Researcher: The target is a phosphoesterase from the Bacteroidota/Chlorobiota group: MKKILVLSDTHSFIDDRIIHYASKVDFVIHAGDIGNFEVVKKLKSVSKLYYVYGNIDGNEVRSECNEFELLKIDKIKILLTHISGKKPYYNKKIISKIQLYKPDVLISGHSHILKIEFDKKNNLLFINPGAAGKHGFHKKRTMISFNIDNGKLSKMEVIELGNRAKLSNSIG

The starting design is an 81-residue minibinder: GIEEVKRALADLELLHDREIEAGGERYAALVYRSRDEETGEEMRLLAFFYEDEIVNAAARPARPGEDPAALARRRLENYVD

The two are predicted to dock like this:
């Protein structure tokens, strides 16, 4: 059994709450727009990290990671990318990779829109963990966790990183 | 399998096509030259297979002077650790 944490769009922000959850899992997956390389360092210090770069990521992050990655964890194939387009009509680059690699799960970021939905057209689970980074009191910070055990996903959960009172007080 | 991936990527220049031993197992390793369609940036596309099944693939920016065989070995060793 492997425990997975998925986050995205930190935009240089990482706090003790993110690190707390990251320290409890076997793998952390970051779907891009990481920001400062310090985010990578902190996540690697507590867990095995797979990550891709996004639009805002500079040379330091880009030199250390990939545009996309296909991962195989306990028989589950995960396609990790930052920009995918909208389910089920992904952009051409992603459609080509889906056809070639036949992933079970597609993980992307960029839109900041939390989504966990099965894509029947492409026979895959689509995941966007939302944004984990700092934002105004109008927007929730989120991550997703799940388990993989012998080719099966279980315990899919949304993690909310703040509450309404803390979100309104966390502007700083 | 590997032959299906090779057919799909036939338009790309193949820079490396060798088996690599890592962690006591043998893997087929492919490295291709590619380009980011949006930026024109030169990329390396890697694919690794165990017993004719894909186990990892990625694309990354090319580094000046980087040997494709060394890249494949380094990446595979990181994957199997």
């Amino acid at each position: 059994m492997k425990k997975i944490l998925v986050l995205s769009d930190t935009h240089s922000f990482i706090d003790d709450r993110i690190i707390h959850y990251a320290s409890k899992v076997d793998f952390v997956i970051h779907a891009g727009d990481i920001g400062n390389f310090e985010v990578v360092k902190k996540l690697k210090s507590v867990s095995k990290l797979y990550y891709v770069y996004g639009n805002i990521d500079g040379n330091e992050v880009r030199s250390e990671c990939n545009e996309f990655e296909l991962l195989k964890i306990d028989k589950i194939k995960i396609l990790l990318t930052h920009i995918s387009g909208k389910k089920p009509y992904y952009n051409k680059k992603i459609i080509s990779k889906i056809q070639l690699y036949k992933p079970d799960v597609l993980i992307s970021g960029h839109s900041h829109i939390l989504k966990i939905e099965f894509d029947k057209k492409n026979n895959l689970l689509f995941i966007n963990p939302g944004a984990a980074g700092k934002h105004g009191f109008h927007k929730k910070r989120t991550m997703i966790s799940f388990n993989i055990d012998n080719g099966k996903l279980s315990k899919m959960e949304v993690i909310e990183l703040g509450n309404r009172a803390k979100l309104s007080n966390s502007i700083g | 399998g590997i032959e299906e991936v090779k057919r799909a990527l036939a338009d790309l220049e193949l820079l490396h096509d060798r088996e690599i031993e890592a962690g006591g197992e043998r893997y087929a390793a492919l490295v291709y030259r590619s380009r980011d369609e949006e930026t024109g940036e030169e990329m390396r596309l890697l694919a690794f297979f165990y017993e004719d099944e894909i186990v990892n693939a990625a694309a990354r920016p090319a580094r000046p002077g980087e040997d494709p065989a060394a890249l494949a070995r380094r990446r595979l060793e990181n994957y199997v650790d």

Where do they meet?

Modeller: Binder strand 4 pairs with the target strand carrying E67, F68 and L70, while binder helix 1 rests against target L100. Binder helix 2 reaches target N66 and E69. All structures and outcomes here are computed, with no experimental confirmation.

Researcher: The first step is A8G, in binder helix 1, where alanine sits against target L100. How would you describe its impact on binding?

Modeller: Positive, the prediction suggests. Glycine hardly reaches L100, so the contacts don't explain the gain. A8G is kept, and this design becomes the reference, the best so far, on which the next step builds.

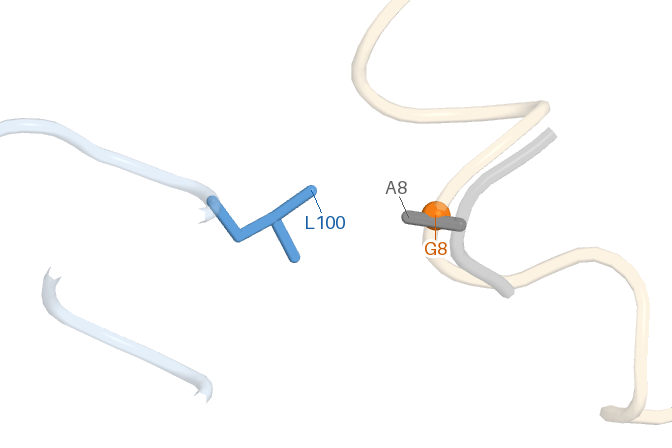
A8G beside target L100, with the old side chain gray, the new residue orange and the target blue. These views use one predicted model apiece and draw its polar contacts as dashes; a bond that most other predictions lack is treated as absent in the text.

Researcher: Binder loop residue E37 grazes target K93, and R60 on strand 4 grazes target C65 and N66. Is E37R/R60A worth synthesizing for tighter binding?

Modeller: No, it is predicted to bind worse. R37 finds no steady partner, A60 stays marginal, and binder E4 loses its salt bridge to target K102. Neither mutation can be blamed alone, and both are dropped.

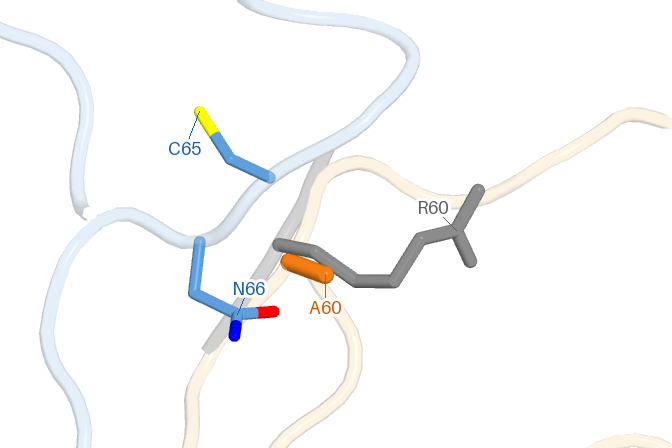
R60A with target C65 and N66.

Researcher: Binder V5 in helix 1 leans on target L100, and V55 in strand 4 pairs its backbone with target K72. Does V5T/V55E strengthen or weaken the complex?

Modeller: It is predicted to weaken it greatly. No reliable pose emerges, so new contacts can't be read. Making both valines polar may undermine packing and strand pairing.

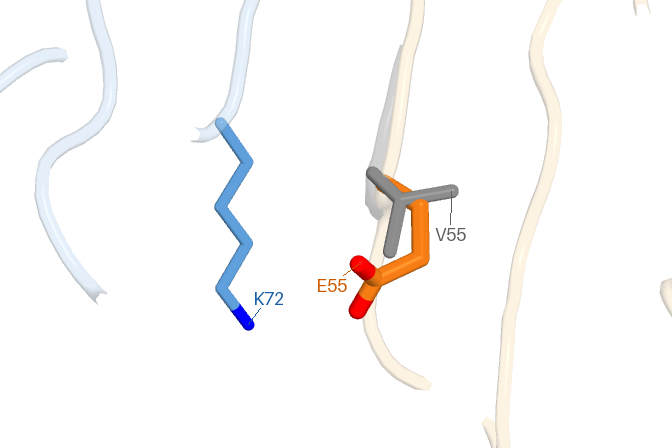
V55E laid onto the earlier design's pose, beside target K72.

Researcher: Binder A59, on strand 4, makes backbone hydrogen bonds with target E67 and F68 and rests against F68. Does A59E make the binder stick better?

Modeller: No, predicted binding gets worse. E59 keeps those contacts and adds a salt bridge to target K97. Elsewhere, despite some gains, binder E4, E41 and A58 lose contacts with target K102, R62 and E69, respectively. Those losses may outweigh the additions, and the reference stands.

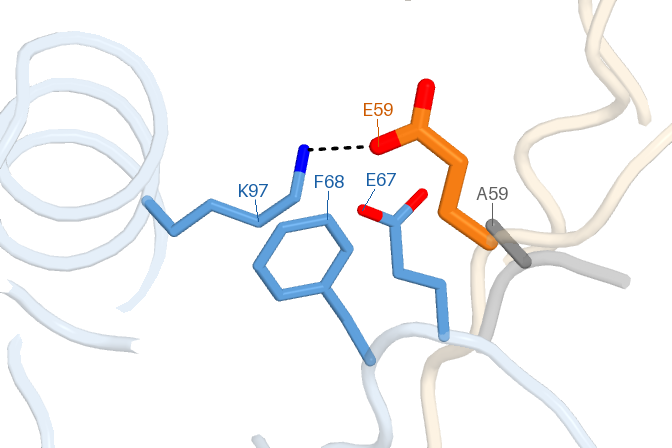
A59E with target E67, F68 and K97.

Researcher: The binder's terminal D81 only brushes target K48. What impact does D81N have?

Modeller: A negligible one, by the prediction. N81 gains a backbone hydrogen bond to K48, perhaps worth little at a flexible chain end. It is not kept.

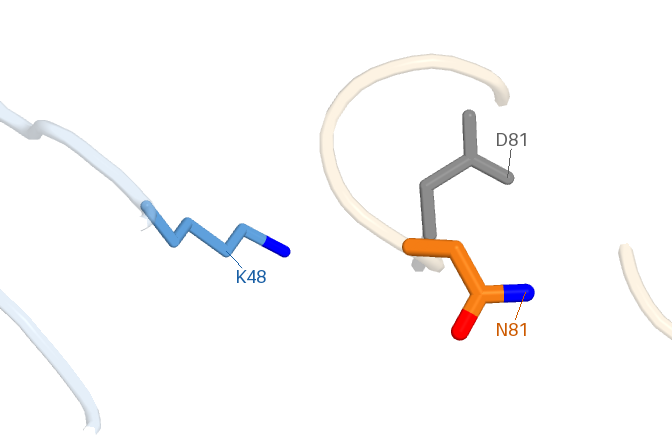
D81N beside target K48.

Researcher: Binder A58, on strand 4, nestles against target N66 and E69. Is A58Y worth making?

Modeller: No, it is expected to bind far worse. Tyrosine meets the same residues, so the contacts alone don't explain the drop. Its ring may be too bulky to let the paired strands sit comfortably.

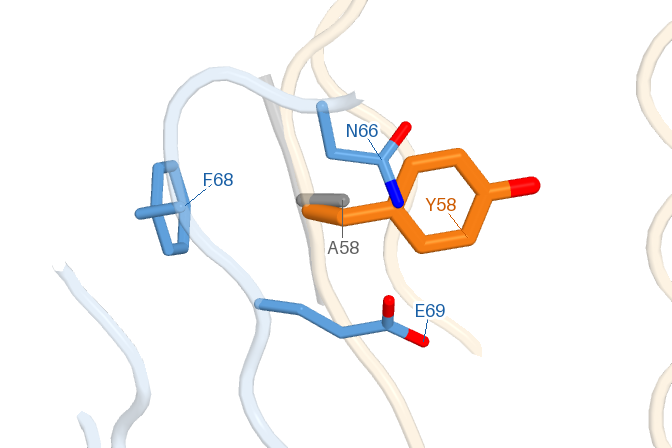
A58Y with target N66, F68 and E69.

Researcher: In the reference, binder L45 on strand 3 just reaches target Y101. Does L45K strengthen or weaken the complex?

Modeller: It sharply weakens the modelled complex. The pose shifts, leaving K45 faintly touching target V158, while binder V5, E41 and A58 lose contacts with target L100, R62 and E69. A charge probably suits this hydrophobic neighbourhood poorly.

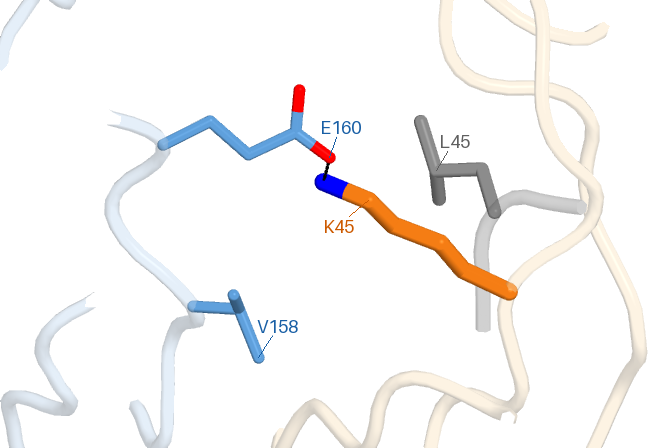
L45K with target V158 and E160, the old binder laid onto the new pose.

Researcher: Binder E53, on strand 4, has only light contact with target K72 in the reference. Would E53R make the binder hold on better?

Modeller: No, computed binding worsens. R53 has no stable target contact. Reversing the charge plausibly turns attraction to the lysine into repulsion.

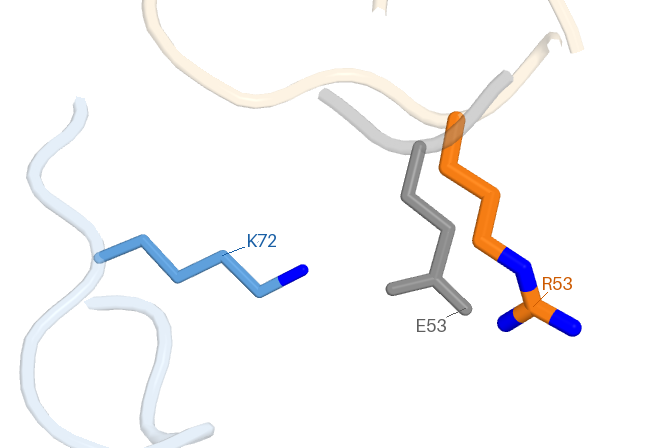
E53R beside target K72.

Researcher: On binder strand 3, E41 forms a salt bridge with target R62, and M43 lies against target E67. How does E41R/M43Y affect binding?

Modeller: The predicted effect is strongly negative. R41 puts a positive charge near R62, while Y43 stays against E67 and hydrogen-bonds to target Y53. Repulsion is a plausible cost, but neither mutation is tested separately.

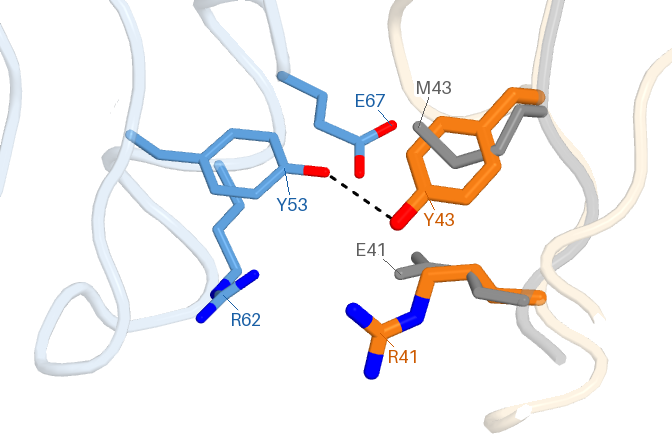
E41R/M43Y with target Y53, R62 and E67.

Researcher: Binder L9 in helix 1 contacts target L100, and binder A59 pairs with target E67 and F68. Would L9M/A59Y be worth synthesizing?

Modeller: No, its predicted binding is weaker. M9 additionally reaches target Y101, and Y59 adds packing against target E67 and K93. However, binder M43, A58 and R75 lose contacts with target E67, E69 and N66. The added bulk may unsettle the fit, so the reference still carries only A8G.

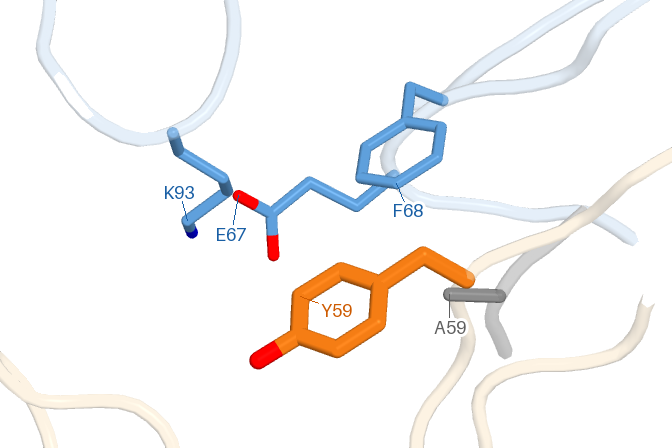
A59Y with target E67, F68 and K93.

Researcher: Binder R75, in helix 2, hydrogen-bonds to target N66 and forms a salt bridge with target E69. Does R75H strengthen or weaken the complex?

Modeller: It strengthens it in the prediction, although histidine scarcely touches either residue. Binder Y79 now settles against target Y50 and L71, and binder R60 against N66. A shorter side chain may let the helix seat better. The reference becomes A8G/R75H.

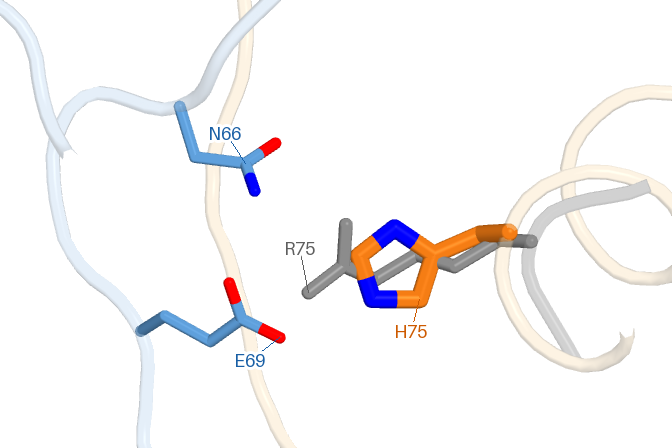
R75H with target N66 and E69.

Researcher: Binder N78, also in helix 2, has a backbone hydrogen bond to target K48. Does N78R make the binder stick better?

Modeller: No, predicted binding stays roughly where it was. R78 keeps that bond and adds a salt bridge to target E69, whose benefit may be offset by the cost of shedding water. N78 stays.

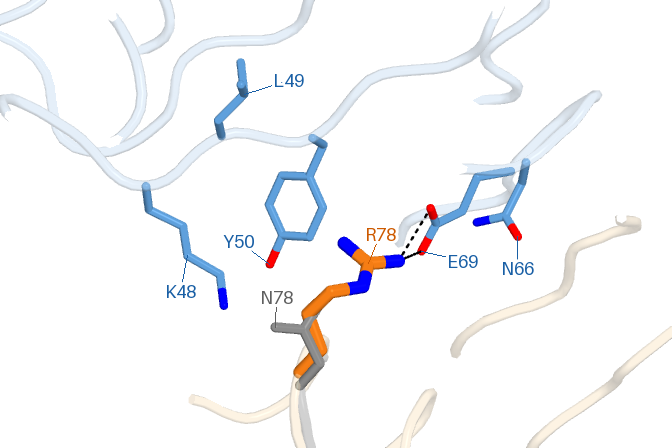
N78R with target K48, L49, Y50, N66 and E69.

Researcher: Binder A59 still pairs with target E67 and F68. What is the impact of A59E on this reference?

Modeller: Negligible, as modelled. E59 again bridges to target K97, and binder D36 to target K93, but binder E41, M43 and A58 lose contacts. It is not kept. The same mutation hurt alongside R75, so its effect seems to depend on the background.

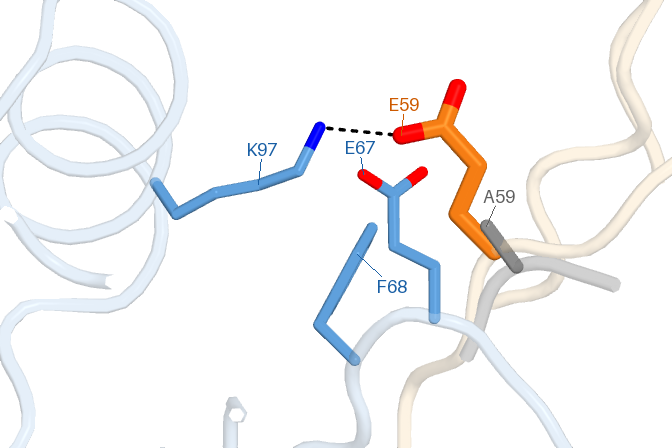
A59E beside target E67, F68 and K97.

Researcher: Back on binder strand 3, L45 skims target Y101. Is L45F worth making for tighter binding?

Modeller: No, it is expected to bind worse, even though phenylalanine presses against target F68 and Y101. Those added contacts don't explain the loss. Taken with L45K, it suggests this position suits a hydrophobic side chain of moderate size.

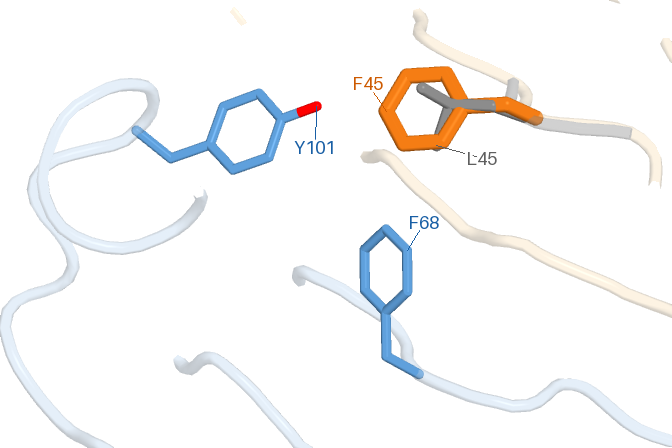
L45F with target F68 and Y101.

Researcher: Binder A59 pairs with target E67 and F68, while binder H75 hardly meets target N66 and E69. Does A59E/H75Q strengthen or weaken the complex?

Modeller: It strengthens the predicted complex, and both mutations join the reference. Q75 hydrogen-bonds to N66 and E69, E59 adds packing and a salt bridge with target K97, and binder Y79 gains a backbone hydrogen bond to target Y50. Since A59E alone changed little, glutamine appears to make the difference here, perhaps by restoring hydrogen bonds without arginine's length. Whether it needs E59 is untested.

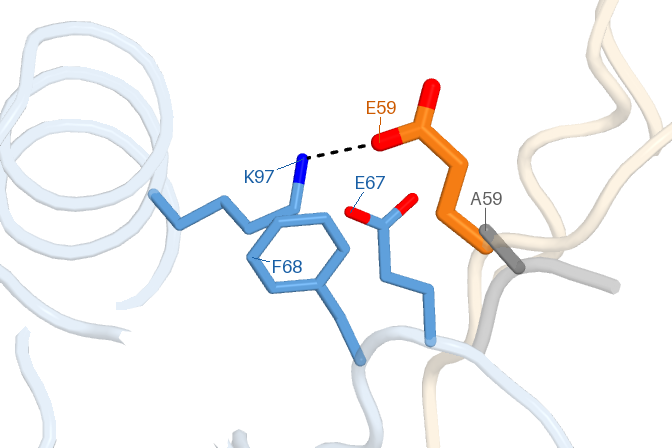
A59E with target E67, F68 and K97.

Researcher: Binder loop residue E37 now lightly touches target K92. Does E37D help the binder stick?

Modeller: No, computed binding is about the same. D37 forms a salt bridge with K92, but water may screen a charge pair on a loop. The reference is unchanged.

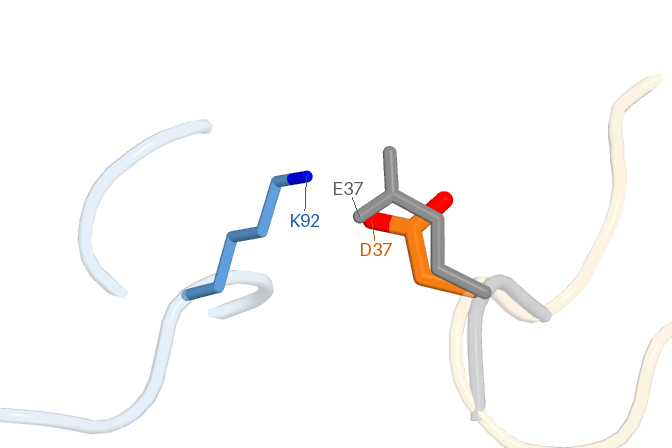
E37D beside target K92.

Researcher: Which design comes out best overall?

Modeller: The one carrying A8G/A59E/R75Q, predicted to bind far better than the start, with a confidently modelled interface: GIEEVKRGLADLELLHDREIEAGGERYAALVYRSRDEETGEEMRLLAFFYEDEIVNAAERPARPGEDPAALARRQLENYVD

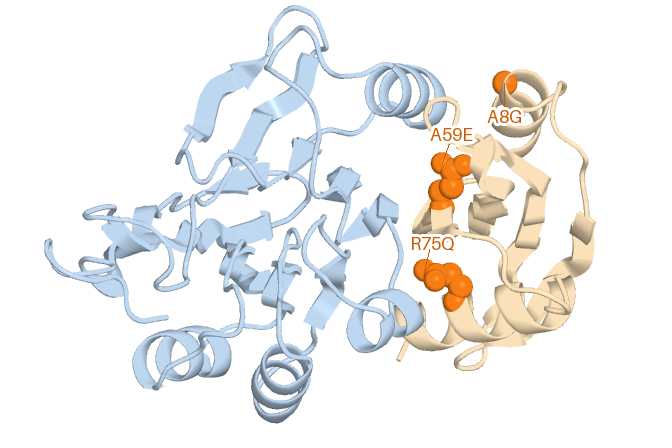
The final complex, with the target pale blue, the binder pale orange and the side chains that differ from the start as orange spheres.

Researcher: What does this target want from a binder?

Modeller: The predictions favor a paired strand, with the backbones of binder positions 55, 57 and 59 bonded to target K72, L70, F68 and E67. Hydrophobic side chains support it: binder I54 and A57 against target L70 and Y101, and binder V5 and L9 against target L100.

On the binder, they favor glycine at 8, a small residue at 58 and leucine at 45. At 75 they favor something shorter than arginine, best seen with glutamine bonding to target N66 and E69 while binder E59 meets target K97. Binder 53, and possibly 41, should stay acidic, facing target K72 and R62.

They disfavor bulk at binder 58, lysine or phenylalanine at 45, and making 5 and 55 polar together. An extra salt bridge, as at 37, 59 or 78, is not enough by itself to improve predicted binding.